Q: The target is a bacterial ACT domain-containing protein, with this sequence: MPSSTPDCHPREASIPCFSVTAHADPSVMPRIMEVFAKRGLVPSHWHSRIVGSDGHDLQVDLQMAGMEASVAEQIAQVIRQIIYVERVLTSFKQSNPSS
The starting design is a 94-residue minibinder: GRRRRTLELDIFPYPDDRLDAELRYRDPGEPIDIRLSVNVRNLASATFTGSDAAAGVAAAIARAASRAKSRRALQLAIIDILLDLFSRLLRRSQ

Computed backbone of the complex, before any changes:
Amino acid sequence: MPSSTPDCHPREASIPCFSVTAHADPSVMPRIMEVFAKRGLVPSHWHSRIVGSDGHDLQVDLQMAGMEASVAEQIAQVIRQIIYVERVLTSFKQSNPSS
Amino acid sequence: GRRRRTLELDIFPYPDDRLDAELRYRDPGEPIDIRLSVNVRNLASATFTGSDAAAGVAAAIARAASRAKSRRALQLAIIDILLDLFSRLLRRSQ
């Protein structure tokens, strides 16, 4: 029975964070960026690095300040469908508590 | 050696349309360490040891700055340029 999110306060705007694990193929990062660019969105933070002992894996961490949670879930589903993407984890962090 | 190749990109587009970014690439097969720093407000100090990659990025950023219709458009263009550089460095077998 899903009841976990009703206490999220809109005025405390949460920031969606995406953790993307993929093979280190040159097409992955442009395809991820295209998901945002098509929607006129700019990630508020983009961090990417090669990982693994031989550098064959890619870790991309993104933040989207100002994005609603339902949109973030849709974005994560689109990213999961990109070839070479192995996992997309979403989380939410507290933004500046200005209200 | 080759097992310690590192490539990392960090981009911070700020709400006031500034952008800070850093790309670092090290290939242990060569004594080459590419460090690129970008600051939109003060066209950036950059440290390069691979001149072809660095020159192409600086030229692309300068062209984007002359054509951008807003600082937001400039941010997107700079992000595209840095992701392209990252992707090109991924393709190197070295």
Where do they meet?

A: The binder's first strand pairs with the target strand running from Ser44 to Ile50. The binder's second helix lies across the target's Val42, Met33, Met29 and Pro26. All structures and outcomes here are computed predictions, unconfirmed by measurement. Each round changes the binder and is compared with the reference, the best design so far.

Q: In the first round, does F12E/S87N strengthen or weaken the complex?

A: Neither, in the prediction. Asn87 keeps Ser87's hydrogen bond to the backbone of the target's Pro26. Glu12 only grazes the target's His45, where Phe12 rests, but the binder's Asp10 adds contact there. The starting design remains the reference.

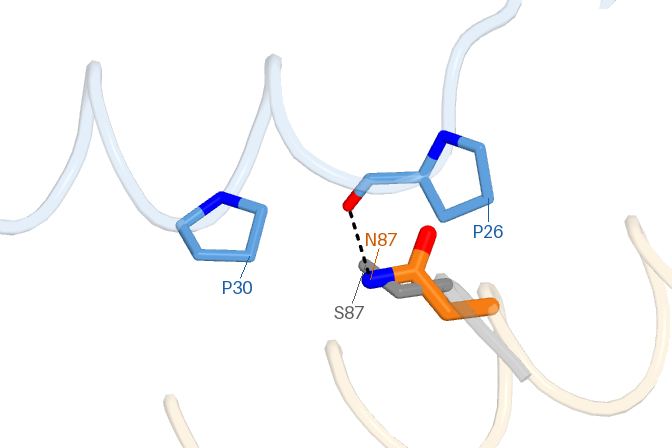
S87N beside the target's Pro26 and Pro30, with the old side chain gray, the new one orange and target residues blue. In every panel, a dashed line is a polar contact in that particular model; the text counts only contacts that most of the models share.

Q: Could R3T/L83Q give the binder a tighter hold?

A: No, a looser hold is predicted. Loop position 3 has no lasting target contact either way. In the helix, Leu83 sits against the target's Met29, Met33 and Trp46, while Gln83 trades Trp46 for Pro30. A polar amide in this greasy patch is the likelier cause, though neither change is tested alone.

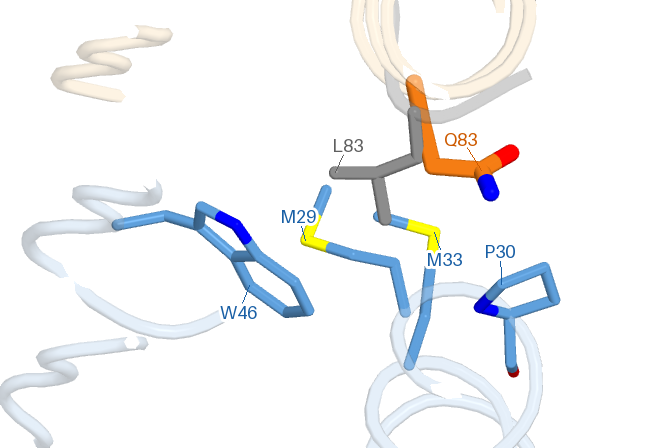
L83Q among the target's Met29, Pro30, Met33 and Trp46.

Q: What does L76K do to affinity?

A: It sharply reduces predicted affinity. The binder's Leu76 leans on the target's Val42, whereas Lys76 finds no stable partner. A charged group probably suits this nonpolar surface poorly.

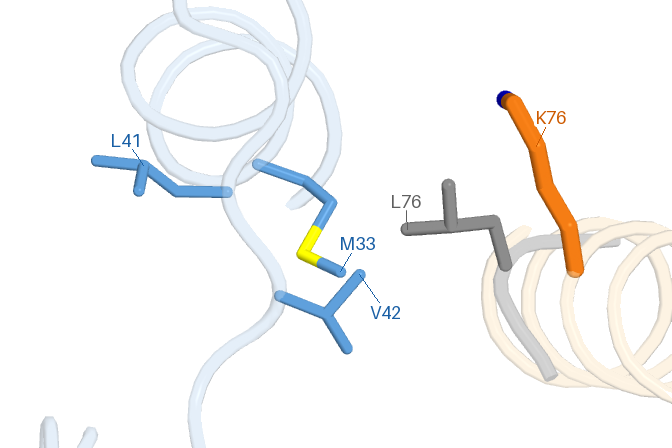
L76K near the target's Met33, Leu41 and Val42.

Q: How would you tag L76M: better, worse or tie?

A: A predicted tie. Methionine, flexible and nonpolar, keeps the target's Val42 and also reaches Met33 and Ala37. The wider contact brings no clear gain, so Leu76 stays.

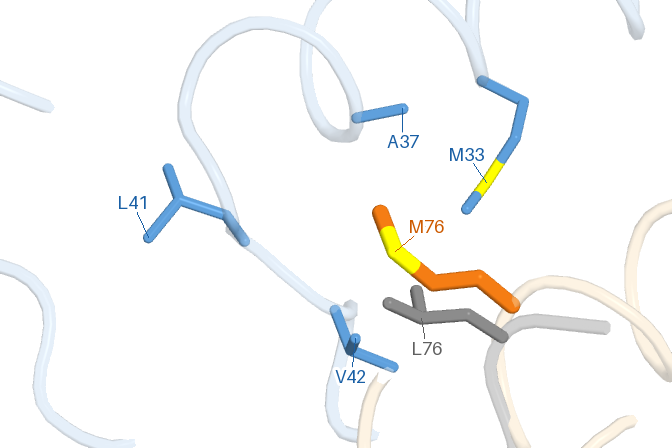
L76M with the target's Met33, Ala37, Leu41 and Val42.

Q: Does F86Q strengthen or weaken the complex?

A: It weakens the modelled complex greatly. From the binder's helix, Phe86 touches the target's Met29, Ser48, Arg49 and Leu58. Gln86 keeps Met29 and hydrogen-bonds to Ser48, but that apparently cannot replace a hydrophobic side chain here.

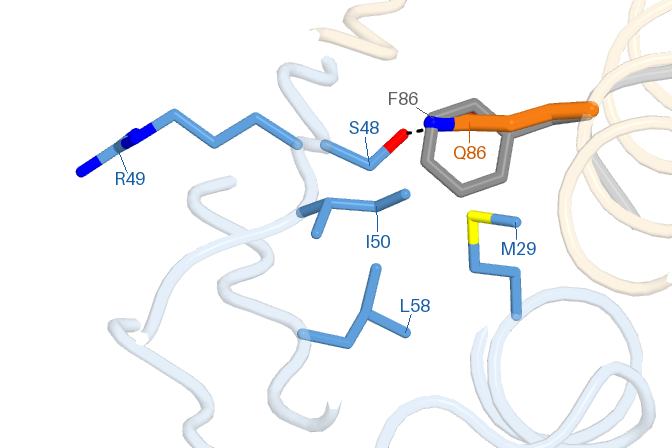
F86Q beside the target's Met29, Ser48, Arg49 and Leu58.

Q: Could I11H tighten the hold?

A: No, the predicted hold is far looser. The binder's Ile11 pairs with the target's Trp46 through the backbone and rests against its side chain. With His11, the complex cannot be placed reliably, so its contacts are unknown. A polar ring may fit badly in the middle of the paired strand.

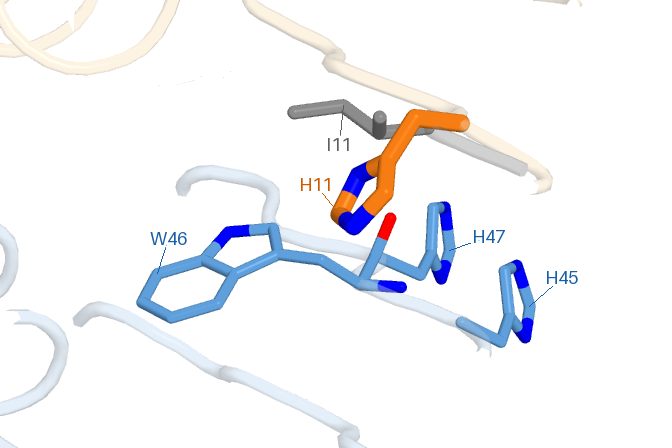
I11H laid onto the reference's pose, beside the target's His45, Trp46 and His47.

Q: What does D80F do to affinity?

A: It raises predicted affinity. The binder's Asp80 only brushes the target's Met33, while Phe80 lies against both Met33 and Ala37, and Leu76 now reaches Ala37 too. Replacing a charge with an aromatic ring plausibly buries more of the target's nonpolar helix face. This variant becomes the reference.

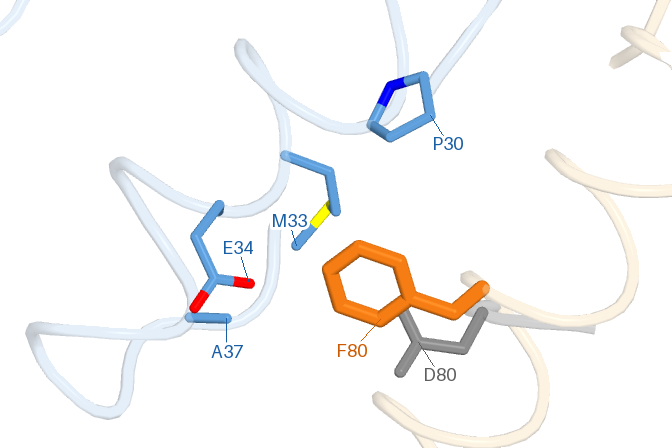
D80F facing the target's Pro30, Met33, Glu34 and Ala37.

Q: Is L76Q/F86L better, worse or a tie?

A: A computed tie, so the reference stands. Gln76 keeps Leu76's contacts with the target's Ala37 and Val42 and adds a hydrogen bond to the Leu41 backbone. Leu86 retains only Met29 of the ring's partners. The changes may offset each other, or position 76 may accept a neutral amide and position 86 a smaller hydrophobic residue.

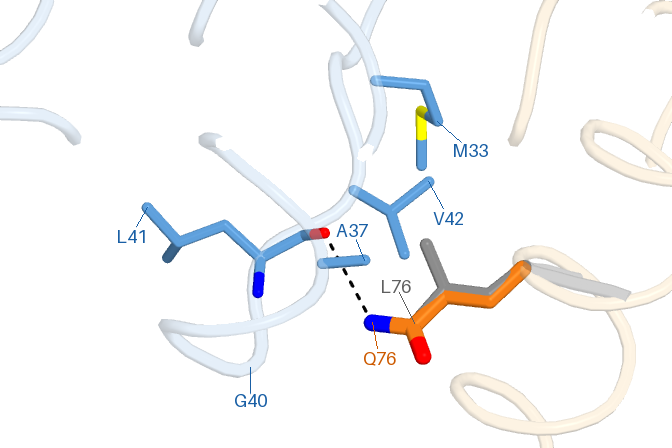
L76Q near the target's Ala37, Gly40, Leu41 and Val42.

Q: Does F12R/L76D strengthen or weaken the complex?

A: It weakens it, in the model. Arg12 rests on the target's His45 as Phe12 does. Asp76, however, loses Ala37 and hardly reaches Val42, and the binder's Phe80 and Ile11 lose Ala37 and Trp46 respectively. Together with the lysine result, this suggests that charge is unwelcome at 76, though Arg12 may contribute.

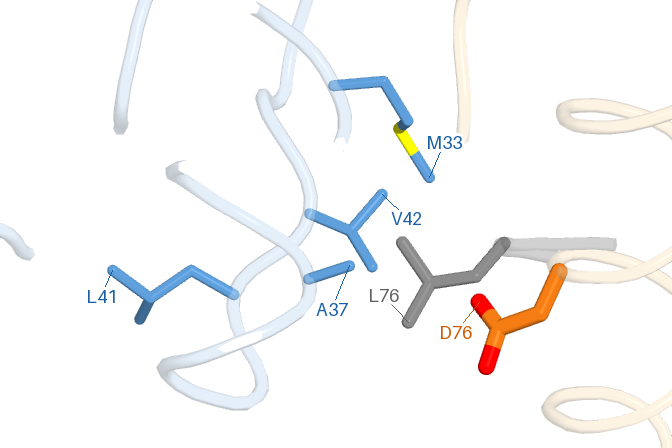
L76D with the target's Met33, Ala37, Leu41 and Val42.

Q: Could L7A/P13V give a tighter hold?

A: No, the expected hold stays similar, and neither change is kept. Ala7 preserves Leu7's backbone bond and contact with the target's Ile50. Further along the strand, Pro13 touches the target's Val42, Pro43 and Ser44. Val13 keeps Val42 and forms a backbone hydrogen bond with Ser44, plausibly using the amide hydrogen that proline lacks.

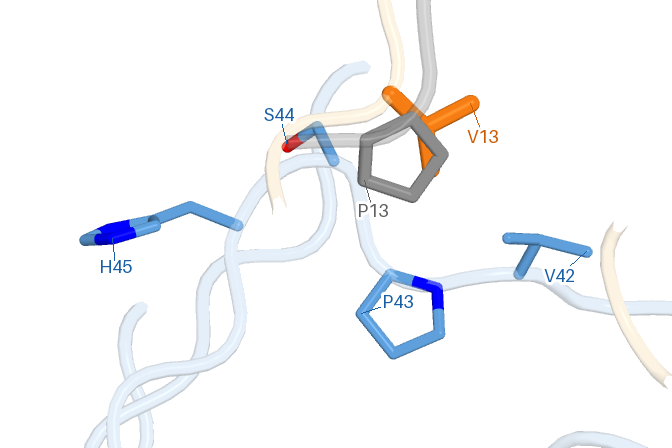
P13V beside the target's Val42, Pro43, Ser44 and His45.

Q: What does P13V/A44G do to affinity?

A: It raises computed affinity, and both changes enter the reference. Val13 again gains the backbone bond to the target's Ser44, and lies against both Ser44 and Val42. The binder's own position 44 is in a loop, with no sustained target contact as alanine or glycine. Longer strand pairing is an appealing explanation, but the valine's share is not isolated.

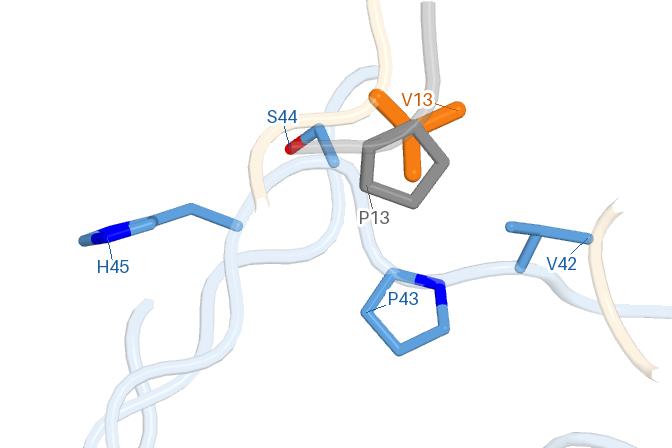
P13V along the target's strand edge, with Val42, Pro43, Ser44 and His45.

Q: Which tag fits R72K: better, worse or tie?

A: Tie, as predicted. In the binder's helix, both long, positive side chains touch the target's Gly40 and Val42 and hydrogen-bond to the Gly40 backbone. They seem interchangeable, and Arg72 stays.

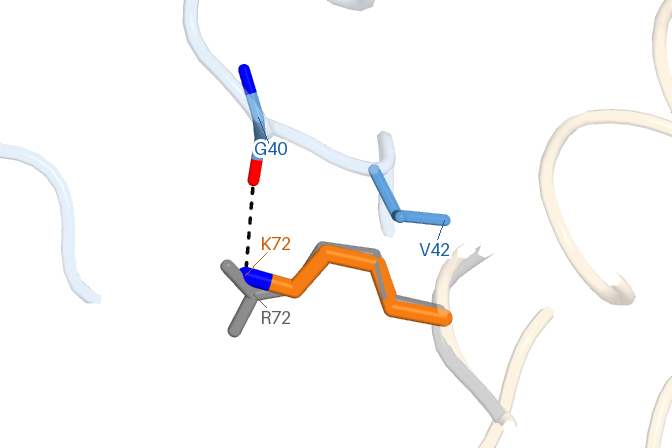
R72K next to the target's Gly40 and Val42.

Q: Does L7A alone strengthen or weaken the complex?

A: It weakens the predicted complex. Ala7 still pairs with and touches the target's Ile50, but a methyl group presumably covers less of it than leucine does. The binder's Val13 and Phe86 also lose side-chain contact with Ser44 and Leu58 respectively. The earlier L7A/P13V tie may therefore be a loss cancelling a gain.

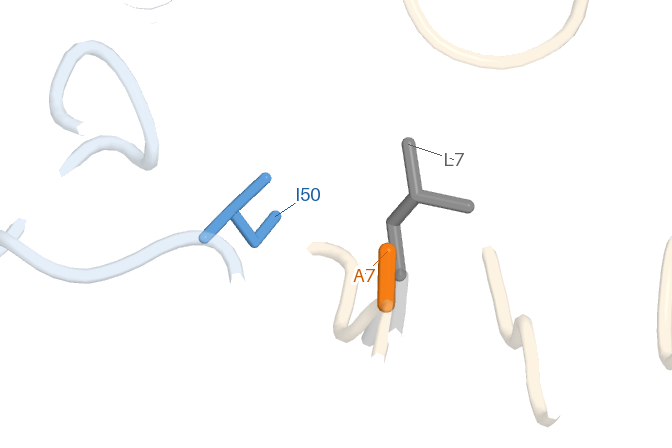
L7A beside the target's Ile50.

Q: Could R5E/L9Y tighten the hold?

A: No, the modelled hold is much looser. The binder's loop residue Arg5 only skims the target's Ile50 and Asp54, and Glu5 has no persistent contact. Tyr9 keeps Leu9's backbone bond to Ser48 but shifts from Trp46 to Met29, while Phe86 loses Ser48 and Arg49. The larger ring may crowd this spot, though the charge reversal near Asp54 could also matter.

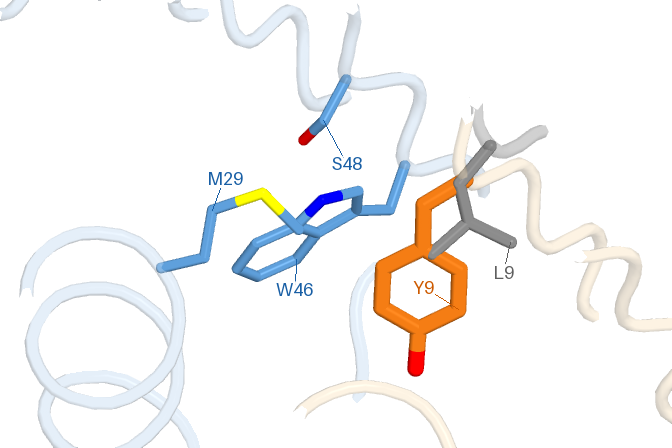
L9Y among the target's Met29, Trp46 and Ser48.

Q: What does E8Y do to affinity?

A: It leaves predicted affinity about the same. Tyr8 lies on the target's His47 and Arg49 as Glu8 does, without the hydrogen bond to His47. The binder's Asp10 picks up a bond to that histidine, perhaps compensating. Glu8 stays.

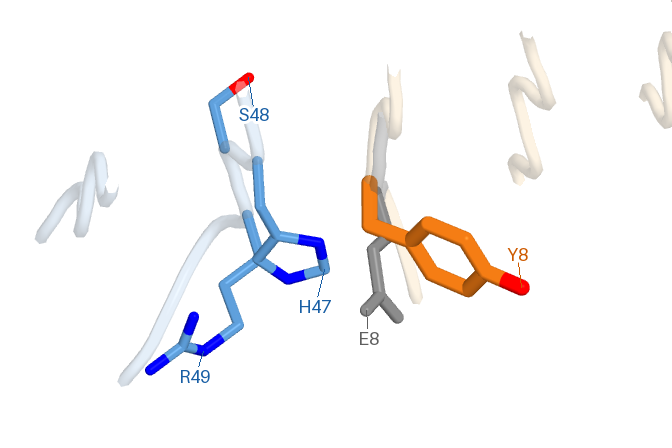
E8Y facing the target's His47, Ser48 and Arg49.

Q: Is L90K better, worse or a tie?

A: Worse, in the prediction. The binder's Leu90 nestles against the target's Ala24 and Pro26, whereas Lys90 touches Ile50 instead. The binder's Ser87, Arg91 and Gln94 also lose their contacts with that target loop, suggesting that the leucine anchors the helix end.

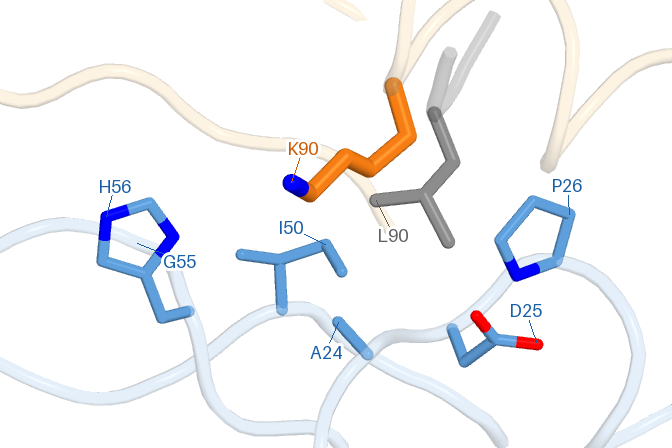
L90K with the target's Ala24, Asp25, Pro26 and Ile50.

Q: Which design is best overall?

A: The one carrying P13V/A44G/D80F, predicted to bind far better than the start, with a confidently modelled interface: GRRRRTLELDIFVYPDDRLDAELRYRDPGEPIDIRLSVNVRNLGSATFTGSDAAAGVAAAIARAASRAKSRRALQLAIIFILLDLFSRLLRRSQ

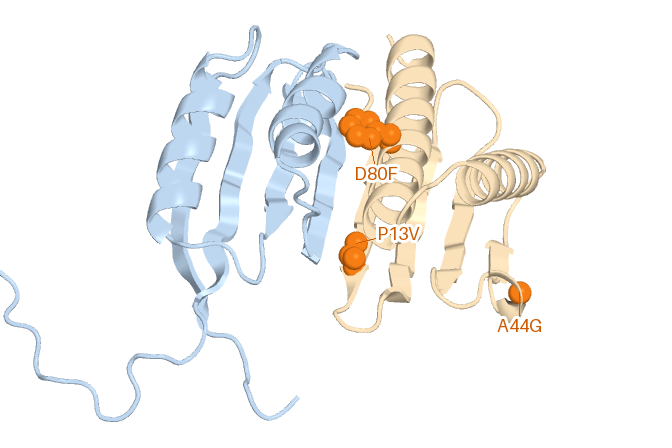
The whole final complex, with the target pale blue, the binder pale orange and side chains that differ from the start as orange spheres.

Q: What does this target want from a binder?

A: The predictions favor a strand paired along the target's Ser44 to Ile50, with a helix covering the neighbouring nonpolar surface. On the binder's strand, they favor Leu7 against Ile50, Leu9 and Ile11 against Trp46, and a residue at 13, such as valine, that can bond to the Ser44 backbone. Positions 8 and 12, which face the target's histidines, appear more tolerant.

On the binder's helix, they favor phenylalanine at 80 over the target's Met33 and Ala37, and hydrophobic residues at 83 and 86 around Met29 and at 90 against Pro26. Position 76 suits an uncharged side chain long enough to reach Val42, and either arginine or lysine serves at 72.

The predictions argue against charge at 76 or 90, glutamine at 86, histidine at 11 and alanine at 7. Less certainly, since they come paired with other changes, they also argue against glutamine at 83 and tyrosine at 9.